Nanobody design against a bacterial anti-sigma factor antagonist

Target sequence: MSQGRRRRINVENVGDVAVVTFIDKRILDEQNIQVIGEQLFALVKEEGRKKILLNFDAVEYLSSAALGKLITMNKNVKEVKGQLKLCSIRPEIYEVFEITKLNKVFQIYDDQEQALNDFK

Starting nanobody, numbered sequentially rather than by an antibody scheme: QVQLVESGGGLVQAGGSLRLSCAASGYTKSIDQMGWYRQAPGKERELVAGIFIIIGYTYYADSVKGRFTISRDNAKNTVYLQMNSLKPEDTAVYYCAATDYDSYRYKYWGQGTQVTVSS

The predicted pose of the binder on its target:
């Protein structure tokens, strides 16, 4: 069984926005975090996507290492003048964004509709 | 396990500066963030500053932003807190803390070092 290229995200198009959902409820295993990071980065680098919405509705747990990947993703999207937005983060996970001040770094919305309305 | 040892606390006059150090030892490969919390008598422990060790991202409590700087030694499991323009309300026990890569909560804690800022 191959462990290197198993899909960890779903991507649906809403207009020109790539809406990403996560297959894993708990994003904590180092190997899976690496794969998720690669698949997110490929949206920008290989597919040329510039409007990306990450929907965390299915995500019940998010590790410190996963936060690091999100920070790197935000930098990569900004470098190509794209837009990265996050939505539907559970309150207990959002607390970590507040503690680390990542709520001031990312554009975070209560739900997908609000986020989609705010893409330019 | 991970052990954290703080140093650099002491007594300083308002407006002065101190530099705290925190050395991590043990199984340090699992550490993803390090940071500083403080606790004054009768108050809850509060975040002061943190850093993601690998990517270098830093964050600060609003009350210390612009006055305190967290940094790390590139080759070391050591973080520093440079505290400038100290105020009496900065008086507290300062704790070094660290997270595992797979947790969002600080798991490892030092014994604390007292910082006292006199008027």
């Amino acid at each position: 069984m191959s462990q290197g290229r198993r899909r960890r995200i779903n991507v649906e198009n809403v207009g020109d926005v790539a809406v990403v959902t996560f297959i894993d409820k708990r994003i904590l295993d180092e190997q899976n975090i690496q794969v998720i990071g690669e698949q997110l980065f490929a949206l920008v680098k290989e597919e040329g996507r510039k409007k990306i919405l990450l929907n965390f509705d299915a995500v019940e747990y998010l590790s410190s290492a996963a936060l690091g990947k999100l920070i790197t993703m935000n930098k990569n999207v900004k470098e190509v003048k794209g837009q990265l937005k996050l939505c539907s983060i559970r309150p207990e996970i959002y607390e970590v964004f507040e503690i680390t001040k990542l709520n001031k770094v990312f554009q975070i919305y209560d739900d997908q509709e609000q986020a989609l309305n705010d893409f330019k | 396990q991970v052990q954290l040892v703080e140093s650099g606390g002491g007594l300083v006059q308002a407006g002065g500066s101190l530099r705290l150090s925190c050395a991590a030892s043990g199984y340090t490969k699992s550490i993803d963030q390090m940071g500083w919390y403080r606790q004054a008598p009768g108050k809850e422990r509060e975040l002061v500053a943190g850093i993601f060790i690998i990517i270098g991202y830093t964050y600060y409590a609003d009350s210390v932003k612009g006055r305190f700087t967290i940094s790390r030694d590139n080759a070391k499991n050591t973080v520093y807190l440079q505290m400038n323009s100290l105020k009496p309300e900065d008086t507290a026990v300062y704790y070094c803390a660290a997270t595992d890569y797979d947790s969002y909560r600080y798991k490892y804690w030092g014994q604390g070092t007292q910082v006292t800022v006199s008027s």

Every structure and binding effect described here is a computed prediction, not a measurement.

1. Relative to the starting design, Y57G makes the predicted interaction much weaker. The binder's Tyr57, in CDR2, lies against target Ile71, Leu102 and Val105 and hydrogen-bonds to the backbone of Thr100. Glycine has no side chain for either job, and no reliable binding arrangement emerges. The start remains the working design.

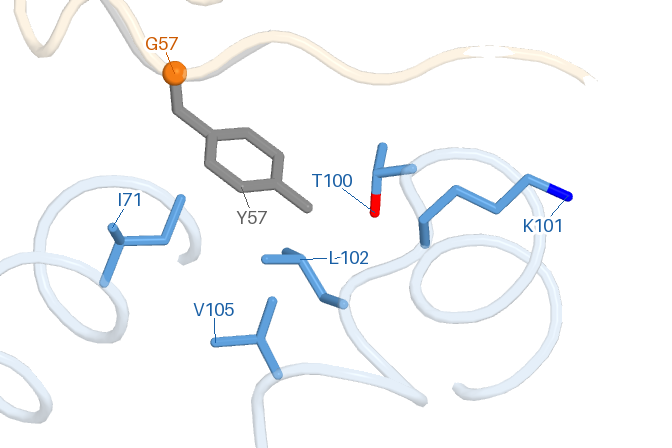
Y57G, laid onto the earlier pose, with the old side chain in gray, the new residue in orange and target Ile71, Thr100, Leu102 and Val105 in blue. Each close-up shows one of several predicted models, with close polar atoms joined by dashes; only those that persist from model to model count as bonds in the text.

2. Think of D102P, in CDR3, as a predicted downgrade to binding. The backbone of Asp102 hydrogen-bonds to target Tyr61, whereas proline rests on target Leu28 and loses that bond. Proline lacks an amide hydrogen and restricts the backbone, which may explain the cost. CDR2 also loses contacts with target Ile71, and the variant is dropped.

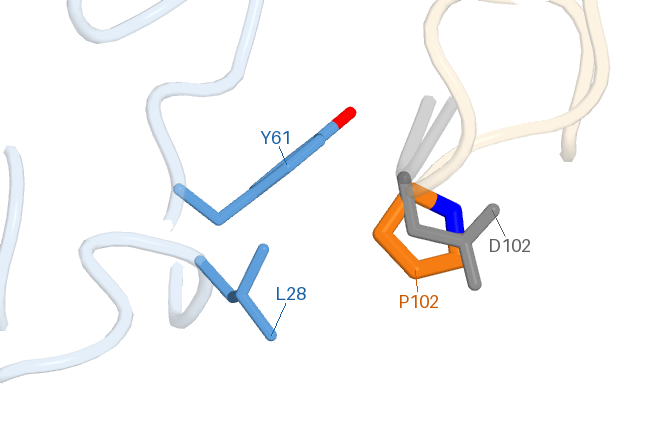
D102P near target Leu28 and Tyr61, with the old binder laid onto the new pose.

3. After I54N, the binder is expected to hold the target more tightly than the working design does. Neither residue at this CDR2 position touches the target consistently, so contacts do not explain the gain. Asparagine may simply suit the loop better. I54N joins the working design.

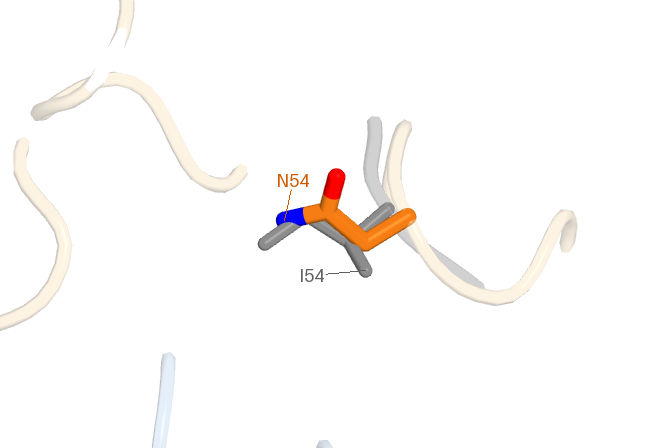
I54N, with no target residue close enough to draw.

4. Together, the CDR3 substitutions D100E and Y104R are predicted to benefit binding. Asp100 grazes target Ser64, while Glu100 has no lasting contact. Tyr104 lies on target Tyr61 and Val96, while arginine stretches along Glu95, Val96 and Ile99, bringing a positive charge near an acidic residue. This variant alone cannot apportion the credit. Both substitutions are carried forward.

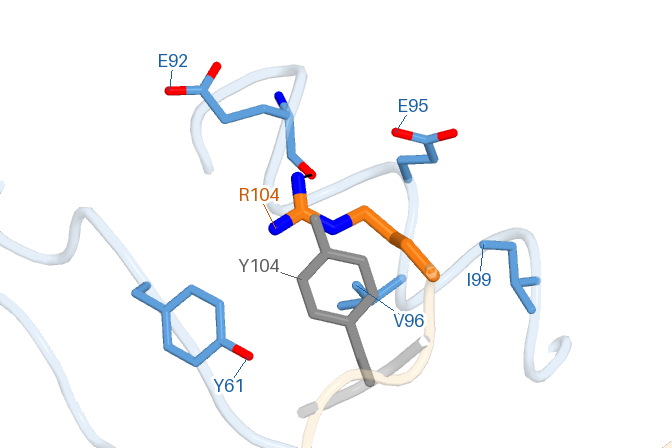
Y104R among target Tyr61, Glu95, Val96 and Ile99, with the old binder laid onto the new pose.

5. With Y101I introduced in CDR3, predicted affinity falls. Tyr101 pairs its backbone with that of target Ser64. Isoleucine instead bonds through its backbone to target Ser63 and Ala65 and touches Glu30, while binder Arg104 leaves target Glu95 and Ile99. A side chain branched close to the backbone may fit this loop less well. Tyr101 stays.

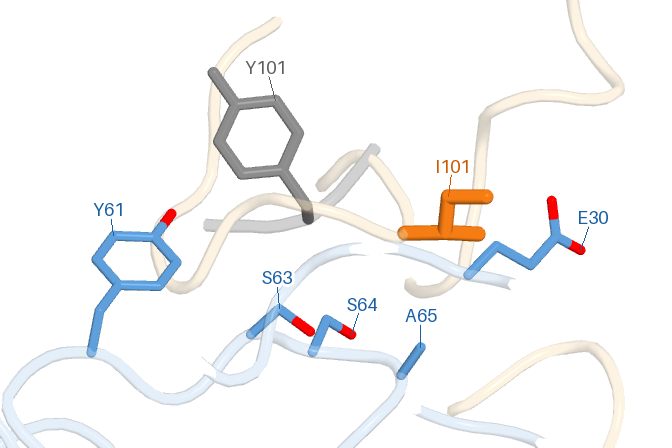
Y101I beside target Glu30, Ser63, Ser64 and Ala65.

6. Y106L, placed in the working design, shifts computed binding unfavorably. Neither residue stays in contact with the target, yet neighboring CDR3 residues rearrange their hydrogen bonds to target Ser64 and Ala65. The tyrosine may support the loop's shape, and it is retained.

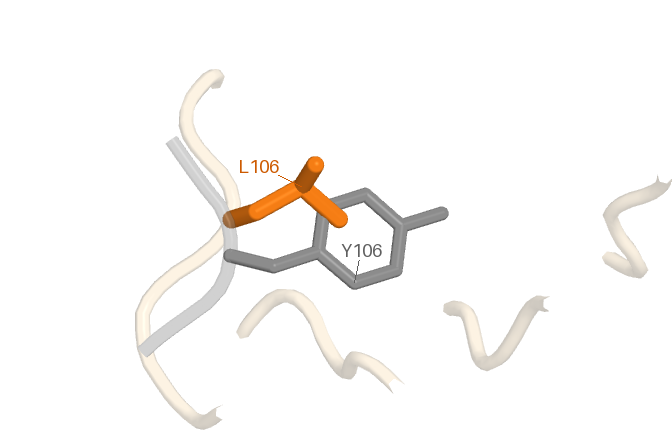
Y106L, with no target residue near enough to show.

7. Relative to the working design, D102F makes the modelled interaction far weaker. Asp102 now only brushes target Tyr61. Phenylalanine reaches target Leu62, Ser63, Leu67, Ile93, Val96 and Phe97, a largely hydrophobic site that looks ideal for it. However, the binder shifts: its Phe52 and Ile55 leave target Ile71, and its Gln33 loses a hydrogen bond to Ser64. The new packing apparently comes at the expense of the existing interface, and Asp102 stays.

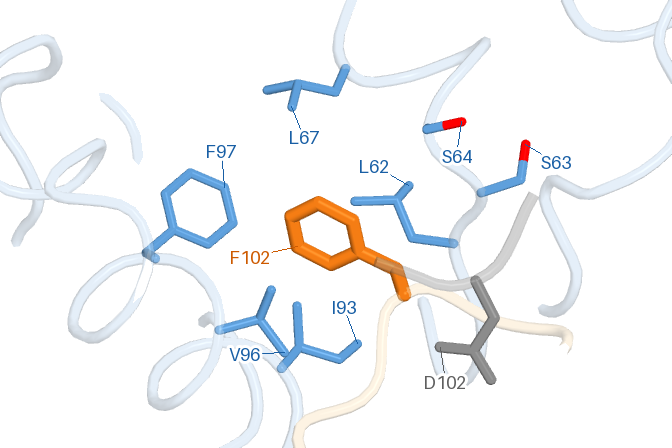
D102F among target Leu62, Leu67, Ile93, Val96 and Phe97.

8. Think of D32G with F52Y as a large predicted downgrade. Asp32, in CDR1, hydrogen-bonds to target Ser64, and Phe52, in CDR2, covers target Leu67, Ile71 and Thr100. The pair removes a polar side chain and adds a hydroxyl by a hydrophobic patch, and the binder finds no dependable placement. Either could be responsible, and neither is kept.

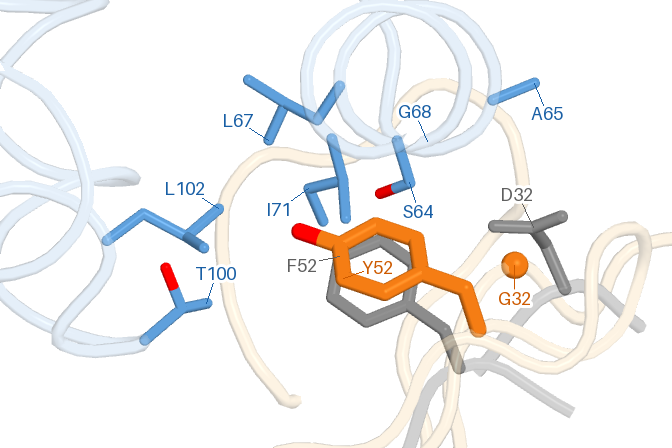
D32G and F52Y near target Ser64, Leu67, Ile71 and Thr100.

9. After R104I, the binder is expected to hold on about as tightly as before. Isoleucine trades arginine's contacts with target Glu95 and Ile99 for Ser63 and Leu67, while staying on Val96. Positive charge therefore seems dispensable here. With nothing gained, Arg104 remains.

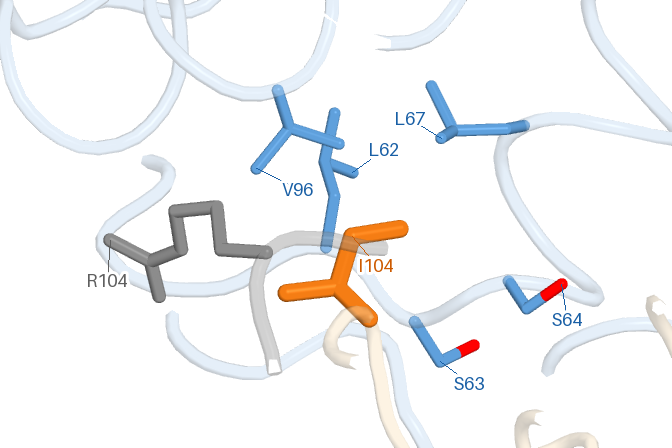
R104I near target Ser63, Leu67 and Val96, with the old binder laid onto the new pose.

10. The CDR2 pair F52L and Y59F is predicted to be strongly detrimental. Leucine only skims target Ser64, Leu67 and Ile71, suggesting that it is too small to replace the ring. Phe59 keeps tyrosine's contacts with target Ile99 and Thr100 but loses Lys101. Binder Asp32 also loses its hydrogen bond to target Ser64. The two effects are entangled, and both substitutions are discarded.

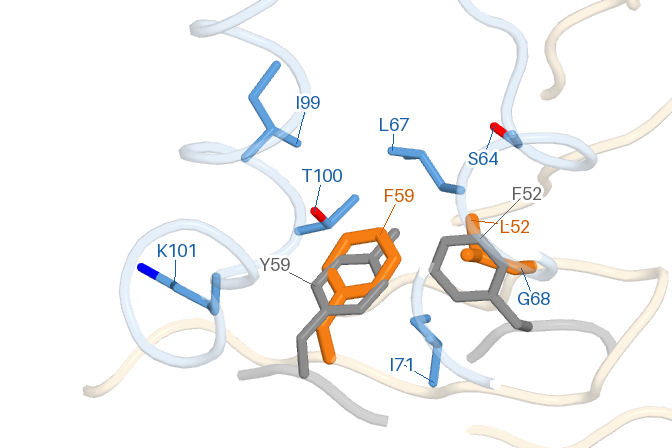
F52L and Y59F near target Leu67, Ile71, Ile99, Thr100 and Lys101.

11. With F52M introduced, computed affinity falls sharply. Methionine touches target Ser64, Leu67 and Thr100 but gives up Ile71. Binder Ile55 also leaves Ile71, and binder Tyr57 leaves target Val105. Hydrophobicity alone seems insufficient: a broad, rigid ring may be needed to seat the whole loop. Phe52 stays.

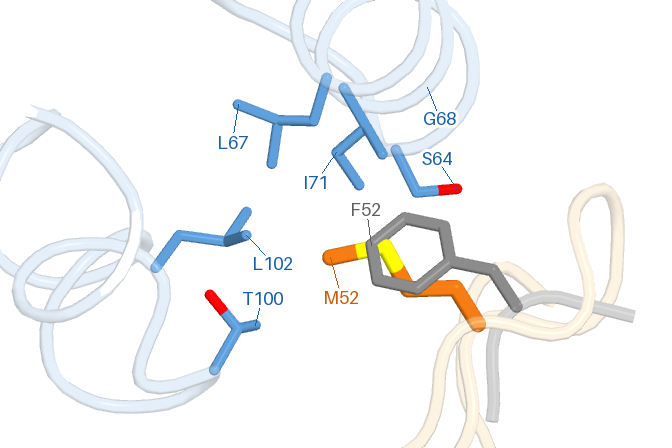
F52M facing target Ser64, Leu67, Ile71 and Thr100.

12. R104Y, placed in the working design, leaves predicted binding about where it was. The restored tyrosine returns to target Tyr61 and Val96, giving up Glu95 and Ile99. Because this undoes only half of variant 4, it suggests that D100E supplies that gain, although contacts do not show how. The working design keeps Arg104.

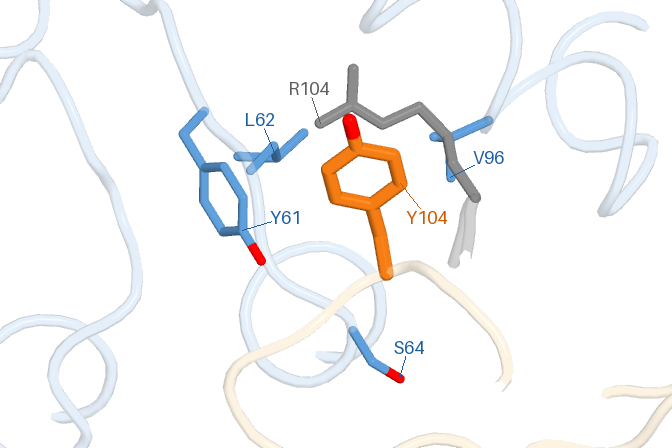
R104Y near target Tyr61 and Val96, with the old binder laid onto the new pose.

13. Relative to the working design, D32L makes the predicted interaction weaker. Leucine sits against target Ser64 and Ala65 but cannot replace aspartate's side-chain hydrogen bond to Ser64. That serine appears to prefer a polar partner, so Asp32 is kept.

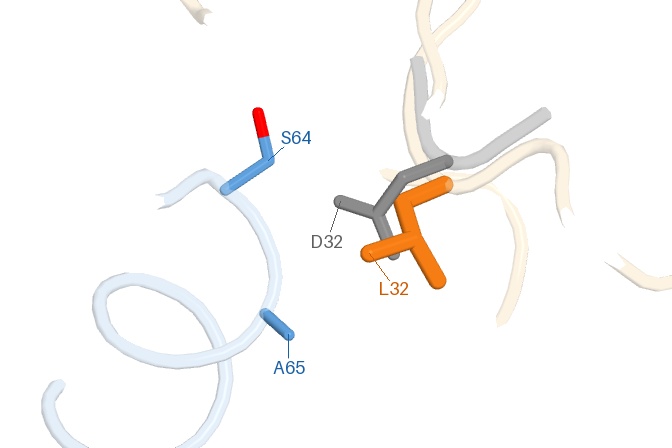
D32L beside target Ser64 and Ala65.

14. Think of Y57D as a severe downgrade to modelled binding. A short, charged side chain replaces the ring that covers target Ile71, Leu102 and Val105, and no trustworthy complex results. Together with variant 1, this suggests that the patch needs a large, mostly nonpolar partner. Tyr57 stays.

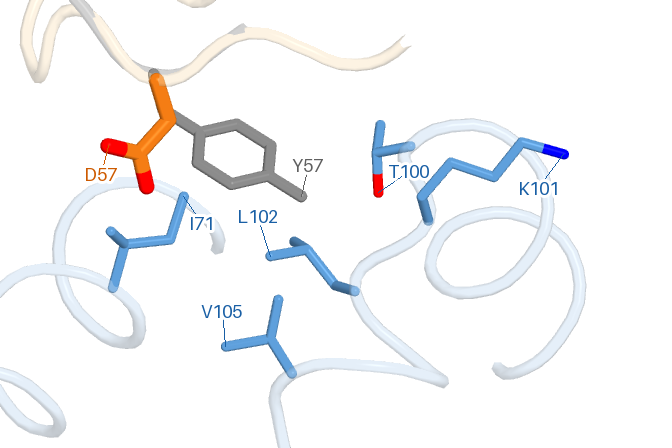
Y57D, laid onto the earlier pose, near target Ile71, Thr100, Leu102 and Val105.

15. After Y101I and R104Y together, the binder is expected to hold on far more loosely. Ile101 trades tyrosine's backbone bond to target Ser64 for one to Tyr61. Tyr104 lies on target Tyr61, Ile93 and Val96 and bonds to the backbone of Leu62, while binder Phe52 and Ile55 lose target Ile71. Separately, Y101I is unfavorable and R104Y neutral, so the effects seem not to be simply additive. The pair is set aside.

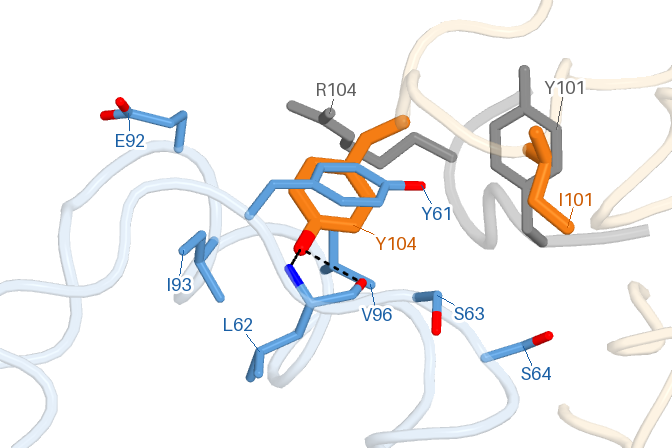
Y101I and R104Y near target Tyr61, Leu62, Ser64, Ile93 and Val96.

16. Y59F alone is predicted to be detrimental to binding. Both rings lie against target Ile99, Thr100 and Lys101, so the contacts leave the value of the hydroxyl unexplained. The loss is smaller than in variant 10, suggesting that F52L adds to the damage there. Tyr59 is retained.

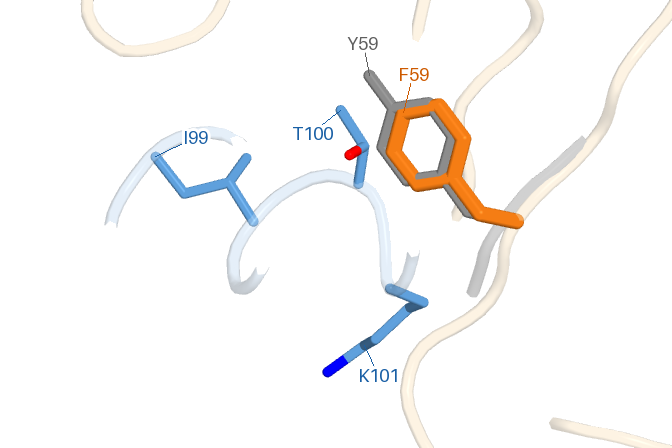
Y59F against target Ile99, Thr100 and Lys101.

17. With T99M introduced in CDR3, predicted affinity rises. Threonine makes no sustained contact, whereas the longer methionine reaches target Ser64. Binder Asp32 gains a hydrogen bond to the backbone of target Ala65, the backbone of binder Tyr101 bonds to target Ser63, and framework Asp62 forms a salt bridge with target Lys101. Closer packing around Ser64 plausibly outweighs losses at target Glu95, Val96 and Thr100. T99M enters the working design.

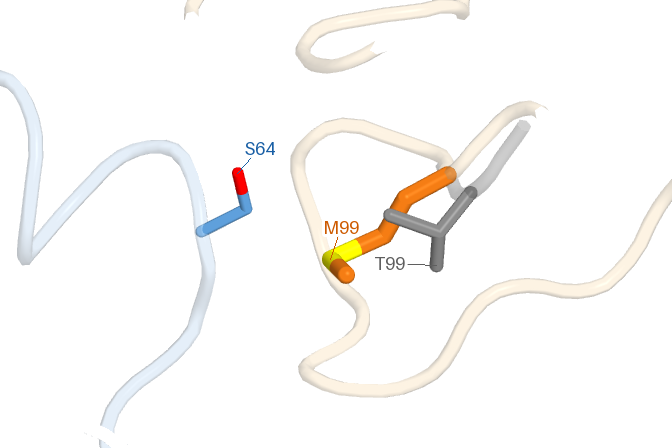
T99M beside target Ser64.

18. F52W, placed in the working design, leaves computed binding essentially unchanged. Tryptophan keeps phenylalanine's contacts with target Leu67, Gly68 and Ile71, adds Thr100 and Leu102, and hydrogen-bonds to Ser64. In exchange, binder Tyr57 loses target Val105 and its bond to Thr100, and the Asp62 salt bridge breaks. Gains and losses appear to cancel, so Phe52 remains.

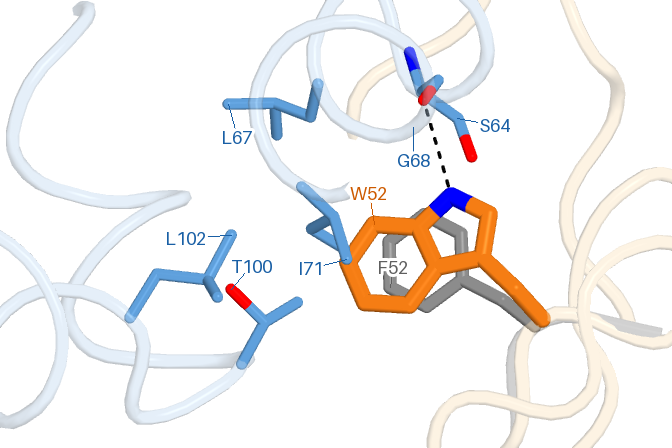
F52W among target Ser64, Leu67, Gly68, Ile71, Thr100 and Leu102.

The best design is variant 17, which carries I54N, T99M, D100E and Y104R. It has a confidently modelled interface and is predicted to bind far better than the start.

Final sequence: QVQLVESGGGLVQAGGSLRLSCAASGYTKSIDQMGWYRQAPGKERELVAGIFINIGYTYYADSVKGRFTISRDNAKNTVYLQMNSLKPEDTAVYYCAAMEYDSRRYKYWGQGTQVTVSS

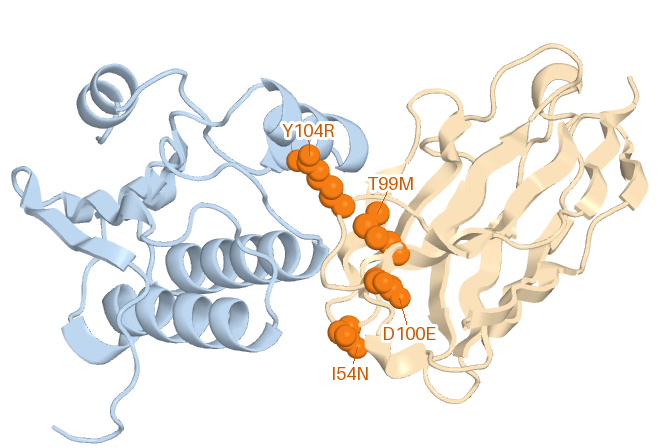
The final complex, with the target in pale blue, the binder in pale orange and side chains that differ from the start as orange spheres.

What does this target want? The predictions favor aromatic CDR2 side chains over the surface formed by target Leu67, Ile71, Leu102 and Val105: phenylalanine or tryptophan at binder position 52 and tyrosine at 57. Tyrosine at 59 suits the neighboring target stretch from Ile99 to Lys101. Around target Ser64, they favor hydrogen bonds from binder Asp32, Gln33 and the CDR3 backbone, with methionine at 99 packing alongside and Tyr101 and Asp102 preserved. Binder position 104 accepts arginine, tyrosine or isoleucine against target Val96. Asn54, Glu100 and Tyr106 are preferred despite making no consistent target contact.

The predictions disfavor aliphatic residues at binder position 52, small or acidic ones at 57, leucine at 32 or 106, phenylalanine at 59, isoleucine at 101, and proline or phenylalanine at 102. Above all, they disfavor new contacts that come at the price of pulling CDR2 off target Ile71.